Engineer: The target is a cold-shock protein from the Terrabacteria group, possibly just one domain of it: MLTGVVRRYDAERGFGFIQRDDAGGADVFVHRSAAGDGLVEGDKVEFRLGSGPKGPRAETIRVLEKATGPTAGGAYRPFFRR

The starting binder is an antibody Fv: VH: QVQLVQSGAEVKKPGSSVKVSCKASGYNFSIYDIHWVRQAPGQGLEWMGWIFLYLDETQYNEKFKGRVTITADKSTSTAYMELSSLRSEDTAVYYCAREDRPGFYWGQGTTVTVSS VL: DIQMTQSPSSLSASVGDRVTITCKASQNVKKRFAWYQQKPGKAPKSLISSATNLESGVPSRFSGSGSGTDFTLTISSLQPEDFATYFCQQNHGKTSTFGQGTKVEIK

This is the structural model for those sequences.
């Protein structure tokens, strides 16, 4: 089980990336199929590493803390309903 | 901070090719799209295409399909745009841009002049 | 292809005027829409993303509205530094297109 922060999530194109909290990890790819109702840039998540065609990807994703506030809104530009 | 630094101005003859580079810094290069946009003298902005290195995806404006190739090198964090079979109408400033969130970052532009 | 039509192509205005520029998309682009400012010899500068979101450092006299096909950029009180060319852009799906631009000139 790893934790991280959603760095990018593009719901229209169906993918995103998680920045890992541990020091040694590259950003982890997220496919829409693992994102449930969708992720928001700045969400704090728990996940497992799995495998995909282009390398590691996040699986079993659980949102620990939803993105909030102006910083999340500023770095996060929702394409969805507010 | 995010920067996009482009290669220098070029003067080319009709029928030749040009390859413009765009070196990115200050972010994870492979997880954002890089776009190429050109502007002829006195004219508007014309989108040429994009590359998304992580998925090895490219998309081109149909106007340029067959003449434009967009590539990238992860190890140097550099995107490239090559335009072949140059014509005088290809005289323009060529920009690279990371226009996805958070915010838009543009290279300084590369002037390409096509003249005999 | 999604066509972007800006109106007007140019306008003359005085400092202090309210300026409105419109852009119409040939298809629904939702809020995948942006406005740019460009001064001669410079790269474009992002003003508004997602149709309505003001970019960091852009003065509050700029505002954007609309979604779908009809979009508006408003400058509530034109300043000397706002004389420039303005472009709209759609970024819906896999392609992008720009409007032809609107040149805002001093009267």
């Amino acid at each position: 089980m790893l934790t991280g922060v959603v760095r990018r999530y593009d719901a229209e194109r169906g993918f995103g990336f998680i920045q890992r909290d541990d020091a040694g990890g590259a950003d982890v790819f997220v496919h829409r199929s693992a994102a449930g109702d969708g992720l928001v840039e700045g969400d704090k998540v728990e996940f497992r590493l799995g495998s995909g065609p282009k390398g590691p990807r996040a699986e079993t994703i659980r949102v620990l803390e939803k993105a909030t506030g102006p910083t999340a809104g500023g770095a996060y530009r929702p394409f969805f309903r507010r | 901070q995010v920067q996009l630094v482009q290669s220098g101005a070029e003067v080319k003859k009709p029928g030749s090719s040009v390859k413009v580079s765009c070196k990115a810094s200050g972010y994870n290069f492979s997880i954002y799209d890089i776009h190429w946009v050109r502007q002829a003298p006195g004219q508007g902005l014309e989108w040429m295409g994009w590359i998304f290195l992580y998925l090895d995806e490219t998309q081109y404006n149909e106007k340029f399909k067959g003449r434009v190739t967009i590539t990238a090198d992860k190890s140097t964090s550099t995107a490239y745009m090559e335009l072949s079979s140059l014509r005088s109408e290809d005289t323009a400033v060529y920009y690279c841009a990371r226009e996805d969130r958070p915010g838009f970052y543009w290279g300084q532009g590369t002037t390409v002049t096509v003249s005999s | 292809d999604i066509q972007m039509t800006q109106s007007p192509s140019s306008l003359s205005a005085s400092v202090g005027d309210r300026v409105t520029i419109t852009c119409k998309a040939s298809q629904n682009v939702k809020k995948r829409f942006a406005w740019y400012q460009q001064k001669p010899g410079k790269a474009p500068k992002s003003l508004i993303s997602s149709a309505t979101n003001l970019e960091s450092g852009v003065p509050s006299r700029f505002s954007g509205s609309g979604s779908g096909t009809d979009f508006t950029l408003t400058i509530s009180s034109l300043q000397p530094e706002d004389f420039a060319t303005y472009f709209c852009q759609q970024n819906h799906g896999k392609t992008s297109t720009f409007g032809q631009g609107t040149k805002v000139e001093i009267k």

How does it sit?

Analyst: Every structure and outcome here comes from computation, with nothing measured by experiment. Numbering runs sequentially along each chain, with no antibody scheme.

VH covers an aromatic patch on the target's strands. In CDR-H2, VH F52 lies against target F15 and F17, VH Y54 against F17, F29 and K54, and VH L55 against F15 and F29. In CDR-H1, VH I31 touches target F17 and makes a backbone hydrogen bond to R8, while VH Y32 rests against R8.

Polar contacts surround this patch. VH N28 hydrogen-bonds to target D27, VH D33 and E57 form salt bridges with R13, and VH D56 forms one with K54. VL R32, H92 and G93 gather around target E12, and VL E55 pairs with R77.

Engineer: What does VH Y32→H do in CDR-H1?

Analyst: It is predicted to bind far worse. The tyrosine lies against target R8, and with histidine the model cannot place the antibody reliably. A smaller, more polar ring may offer the arginine too little surface.

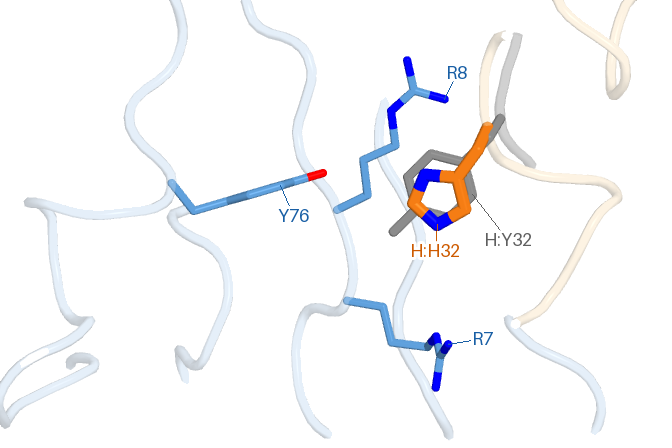
VH Y32→H beside target R7, R8 and Y76, with the old side chain gray, the new one orange and target residues blue. Each close-up shows one of several predicted models, with close polar atoms joined by dashes; only those that persist from model to model count as bonds in the text.

Engineer: And VH F52→W, in CDR-H2?

Analyst: The modelled interface deteriorates sharply. Phenylalanine fits against target F15 and F17, whereas tryptophan yields no dependable pose. Its larger double ring probably crowds that spot.

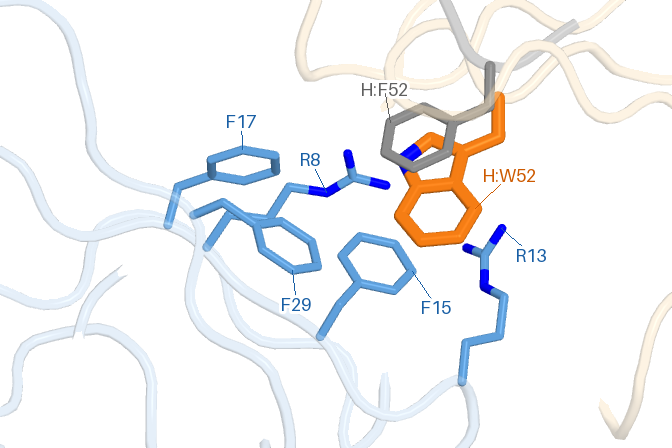
VH F52→W with target R8, R13, F15, F17 and F29.

Engineer: Suppose VH Y32→H comes together with VL K94→D in CDR-L3.

Analyst: That pair is far less likely to bind, by the model. No trustworthy pose emerges. VL K94 has no stable contact to lose, and the histidine is damaging enough alone, so we learn little about the charge reversal.

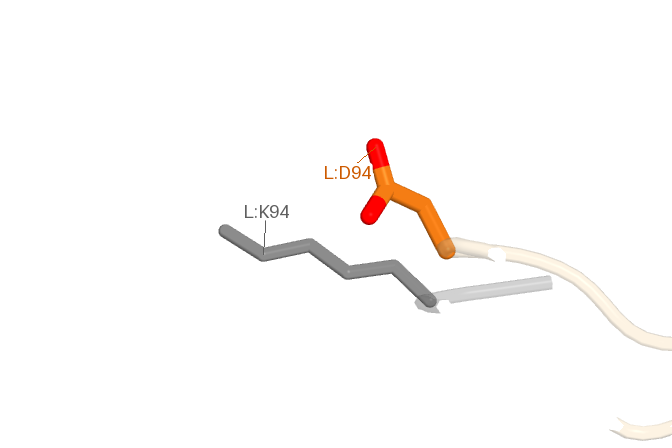
VL K94→D laid onto the earlier pose, with no target residue close enough to draw.

Engineer: How about VH Y54→F in CDR-H2 with VH P102→G in CDR-H3?

Analyst: Predicted binding is about the same. The pose shifts, and the phenylalanine keeps target F17 and F29 while losing K54. Neither proline nor glycine at VH 102 holds a lasting contact. The starting design remains the best design so far.

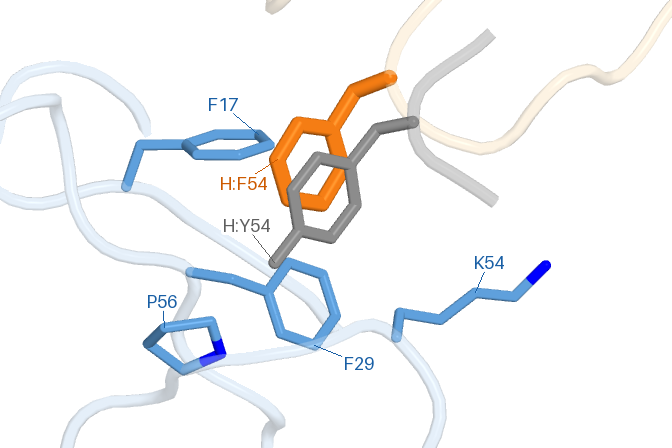
VH Y54→F with target F17, F29, K54 and P56.

Engineer: What happens with VH I31→E in CDR-H1?

Analyst: It is a much poorer predicted binder. Isoleucine provides a hydrophobic contact with target F17 as well as the backbone bond to R8, and the glutamate variant has no convincing pose. A carboxylate is probably ill suited to lying against that ring, especially with target D27 nearby.

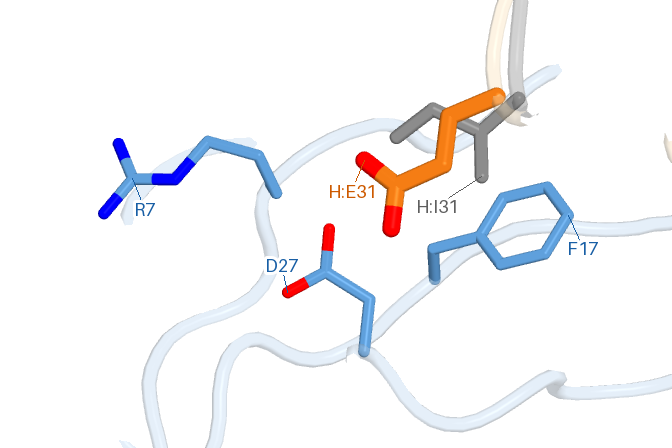
VH I31→E laid onto the earlier pose, with target R7, F17 and D27.

Engineer: The next step combines VH L55→F in CDR-H2 and VH D100→W in CDR-H3.

Analyst: The modelled interface improves, and both swaps go into the best design so far. Phenylalanine meets target F15 and F29 as leucine does, perhaps with a better ring-to-ring fit. VH 100 has no consistent contact before or after. As the pose adjusts, VH Y32 gains a hydrogen bond to the backbone of target R7, and VH E99 a salt bridge with R13. Since the swaps arrive together, neither can take the credit alone.

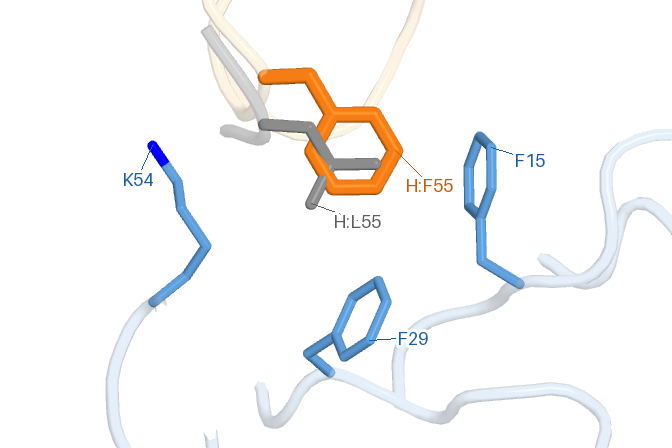
VH L55→F with target F15, F29 and K54.

Engineer: On that new background, what about VH Y54→F alone?

Analyst: It is predicted to bind about as well, so the tyrosine stays. Again the pose moves, target F17 and F29 remain covered, and the K54 contact drops out. The ring seems to matter more than its hydroxyl.

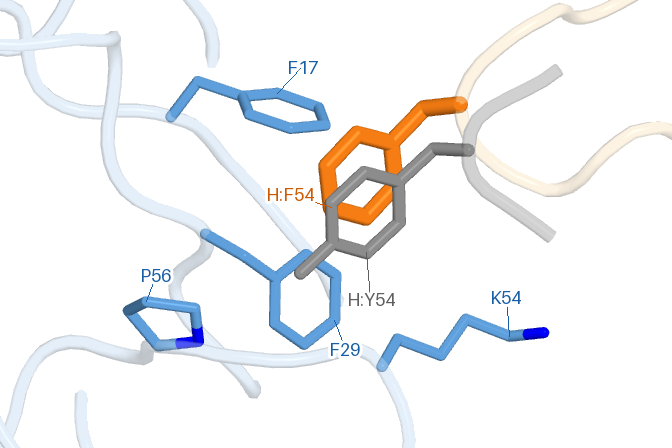
VH Y54→F near target F17, F29, K54 and P56.

Engineer: And VH R101→S in CDR-H3?

Analyst: This one is predicted to bind more weakly. Arginine only grazes target E41, while serine, in a shifted pose, hydrogen-bonds to the backbone of target A75 and Y76. The contacts don't explain the decline, though losing a positive charge near E41 might contribute.

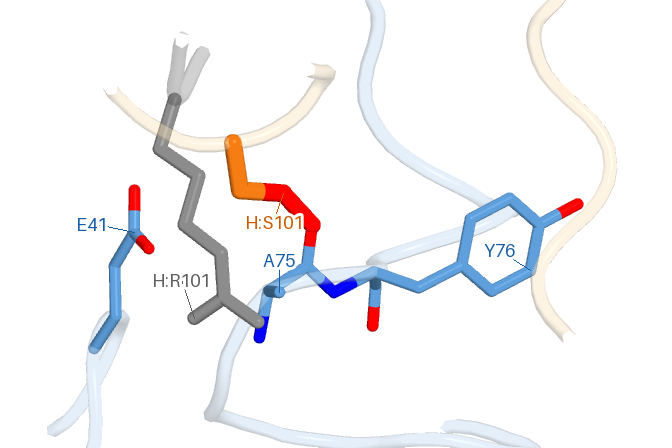
VH R101→S with target E41, A75 and Y76.

Engineer: What if VH F52→W is paired with VL G93→S in CDR-L3?

Analyst: By the model, binding becomes far less likely. The phenylalanine's fit against target F15 and F17 and the glycine's faint contact with E12 give way to an unresolved pose. Tryptophan is the likelier cause, given its earlier result, and the serine can't be judged separately.

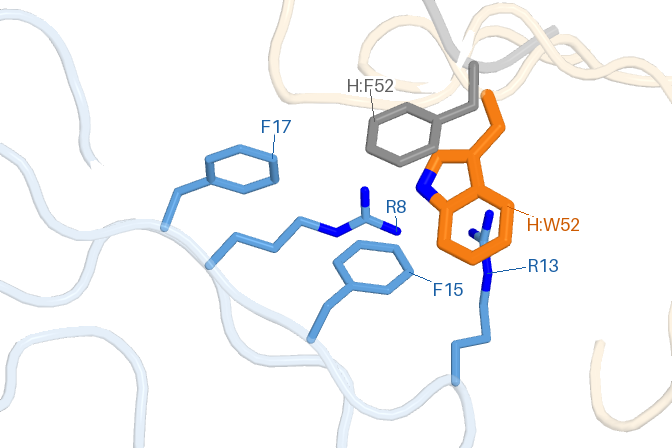
VH F52→W laid onto the earlier pose, with target R8, R13, F15 and F17.

Engineer: Then take VH F52→W by itself on the best design so far.

Analyst: It is again predicted to bind far worse, with no reliable pose, so the damage doesn't require the serine. The swaps at VH 55 and 100 apparently make no extra room beside target F15 and F17.

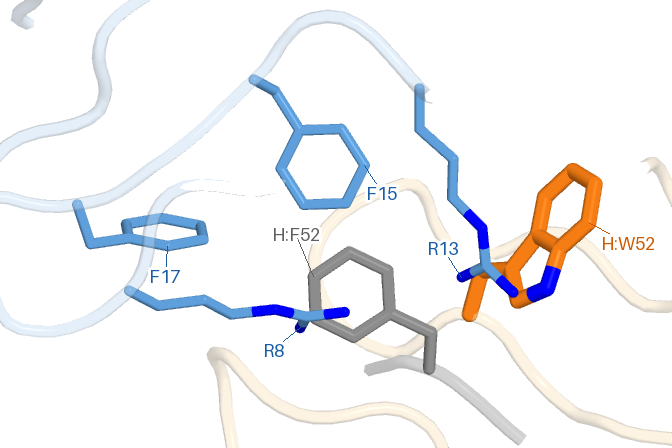
VH F52→W among target R8, R13, F15 and F17.

Engineer: How do VH N28→G in CDR-H1 and VH R101→F fare together?

Analyst: They make a poorer predicted binder. Glycine gives up the asparagine's hydrogen bond to target D27. Phenylalanine makes fuller contact with target E41 than arginine does, but cannot complement its charge. The pose changes too, and VH E99 loses its salt bridge with R13. Either swap could be responsible.

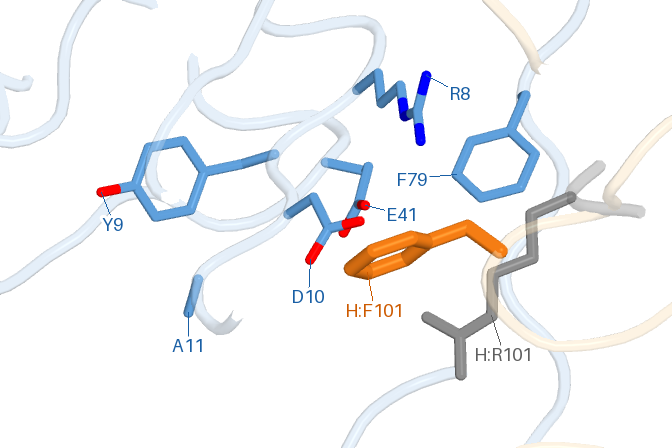
VH R101→F with target R8, Y9, D10, A11, E41 and F79.

Engineer: What about VH D33→E in CDR-H1?

Analyst: That is predicted to bind more tightly, and it joins the best design so far. By now the aspartate bridges to both target R8 and R13, and glutamate keeps the same partners in an adjusted pose. The extra methylene may let the carboxylate reach them with less strain, although the contacts alone don't show why it helps.

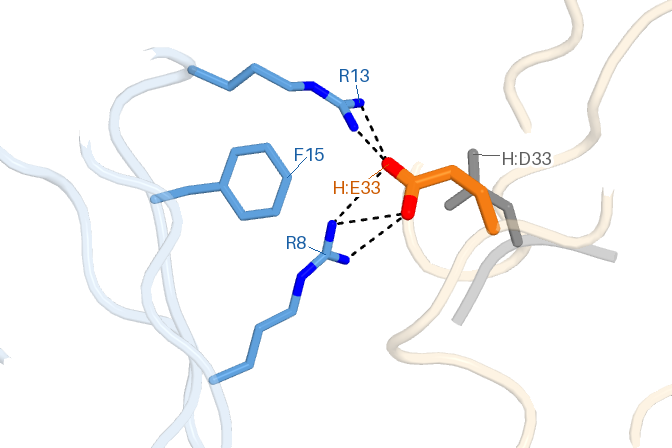
VH D33→E with target R8, R13 and F15.

Engineer: With that glutamate in place, what does VH Y54→F do?

Analyst: The prediction is essentially unchanged, and the swap isn't kept. Here both rings lie against target F17 and F29 despite some movement of the pose, which again suggests that the hydroxyl is dispensable.

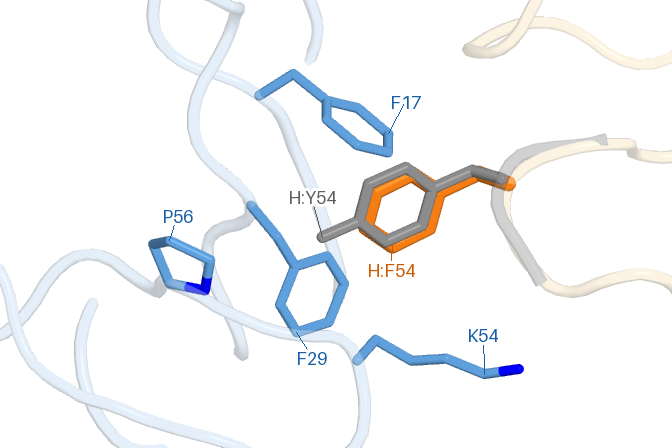
VH Y54→F alongside target F17, F29, K54 and P56.

Engineer: And VH W100→I?

Analyst: The modelled interface is neither better nor worse, so tryptophan remains. At this stage it rests against target P78, while isoleucine just brushes Y76 after a shift. That contact toward the target's C-terminus appears to add little.

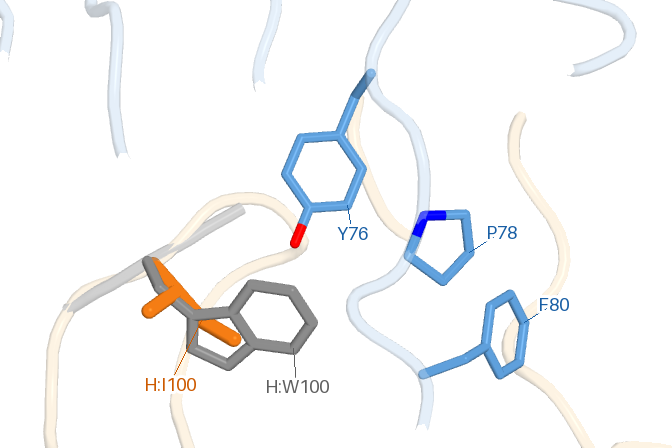
VH W100→I with target Y76, P78 and F80.

Engineer: What is the result of VH F52→Y?

Analyst: Predicted binding is far weaker. Tyrosine keeps target F15 but loses F17, and the antibody settles differently, with VH W50 against target R13. Along with the tryptophan results, this suggests a snug hydrophobic site without room for even a hydroxyl.

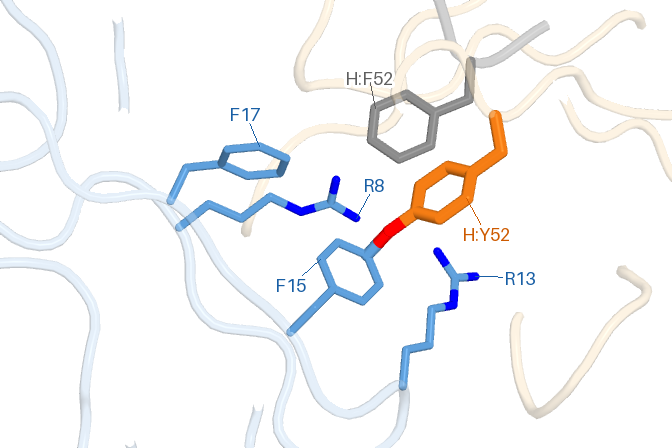
VH F52→Y with target R8, R13, F15 and F17.

Engineer: Over in CDR-L2, how does VL N53→V do?

Analyst: It is about as likely to bind, by the model, and isn't carried forward. Asparagine skims target Y76, and valine skims T71 in a shifted pose. Such marginal contacts probably leave little to gain or lose.

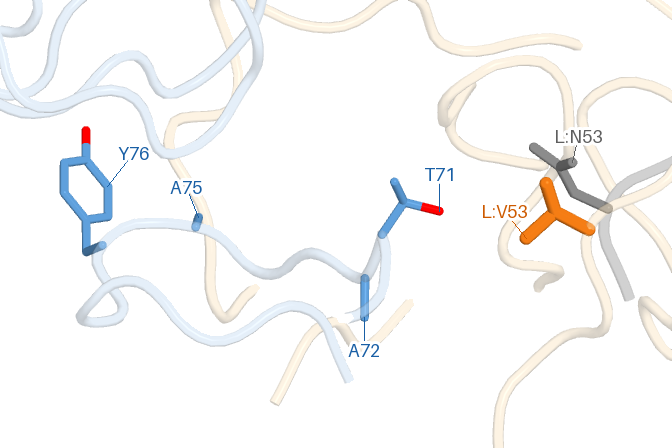
VL N53→V with target T71, A72, A75 and Y76.

Engineer: What about VH E99→F in CDR-H3?

Analyst: It is a better predicted binder and becomes the best design so far. The glutamate has a salt bridge with target R13, but also sits near the like charge of target D10. Phenylalanine makes no persistent contact itself. In the new pose, VH E57 regains its bridge to R13, and VH W100 comes to lie against target R8 and D10. Relieving the repulsion plausibly lets the loop settle closer while other acids look after R13.

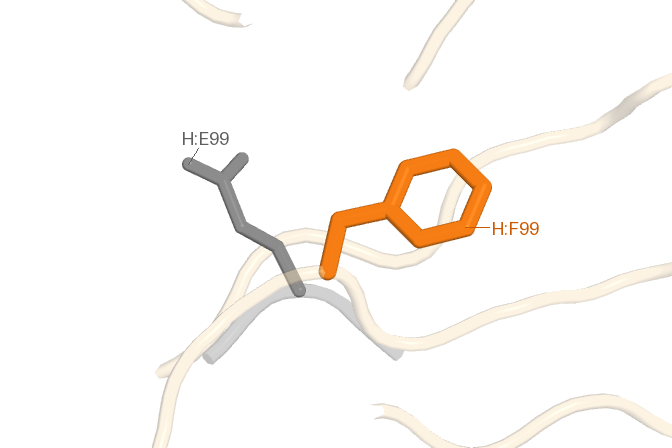
VH E99→F with the old binder laid onto the new pose and no target residue close enough to draw.

Engineer: And VH F52→A together with VH Y54→R?

Analyst: The modelled interface deteriorates badly, leaving no credible pose. The pair removes the rings that cover target F15, F17 and F29 from those positions. Alanine probably leaves a gap, and arginine brings a positive charge near target K54, but their effects can't be separated.

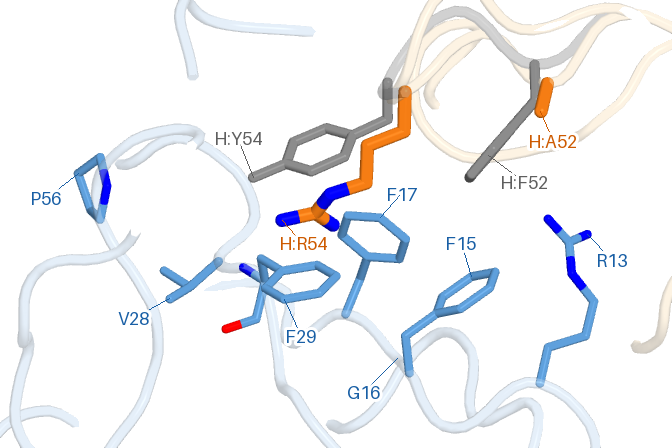
VH F52→A and Y54→R laid onto the earlier pose, with target R13, F15, F17, F29 and P56.

Engineer: Which design comes out best overall?

Analyst: The one carrying VH D33→E, L55→F, E99→F and D100→W, with VL unchanged. It is predicted to bind far better than the start, and its interface is modelled with confidence: VH: QVQLVQSGAEVKKPGSSVKVSCKASGYNFSIYEIHWVRQAPGQGLEWMGWIFLYFDETQYNEKFKGRVTITADKSTSTAYMELSSLRSEDTAVYYCARFWRPGFYWGQGTTVTVSS VL: DIQMTQSPSSLSASVGDRVTITCKASQNVKKRFAWYQQKPGKAPKSLISSATNLESGVPSRFSGSGSGTDFTLTISSLQPEDFATYFCQQNHGKTSTFGQGTKVEIK

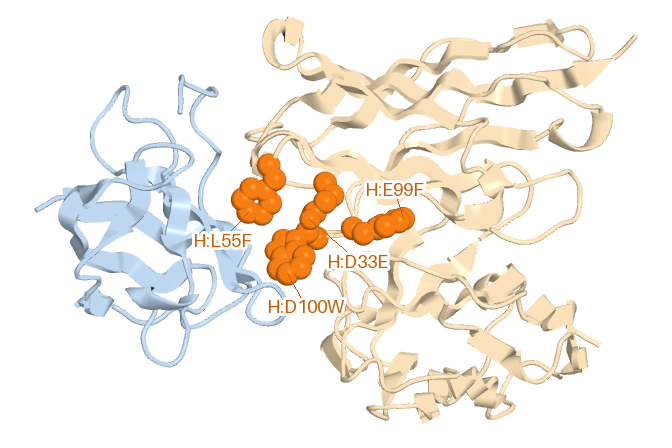
The whole final complex, with the target pale blue, the binder pale orange and side chains that differ from the start as orange spheres.

Engineer: So what does this target want from a binder?

Analyst: The predictions favor hydrophobic cover over target F15, F17 and F29. That means phenylalanine at VH 52, isoleucine at VH 31 and either tyrosine or phenylalanine at VH 54. Phenylalanine also suits VH 55, though its gain is shared with tryptophan at VH 100.

Around that core, they favor matched charges. Glutamate at VH 33 pairs with target R8 and R13, supported at R13 by VH E57, and VH Y32 lies against R8. On the acidic side, VH R101 ends up in a salt bridge with target E41, and VH W100 spans R8, D10 and E41. VL R32 pairs with target D10 and E12, VL H92 and G93 hydrogen-bond to E12, and VH N28 does so to D27, though none of these positions is changed on its own.

The predictions argue against tryptophan or tyrosine at VH 52, histidine at VH 32, glutamate at VH 31 and serine at VH 101. They also prefer phenylalanine to an acid at VH 99, where a salt bridge to target R13 comes with a like charge beside D10.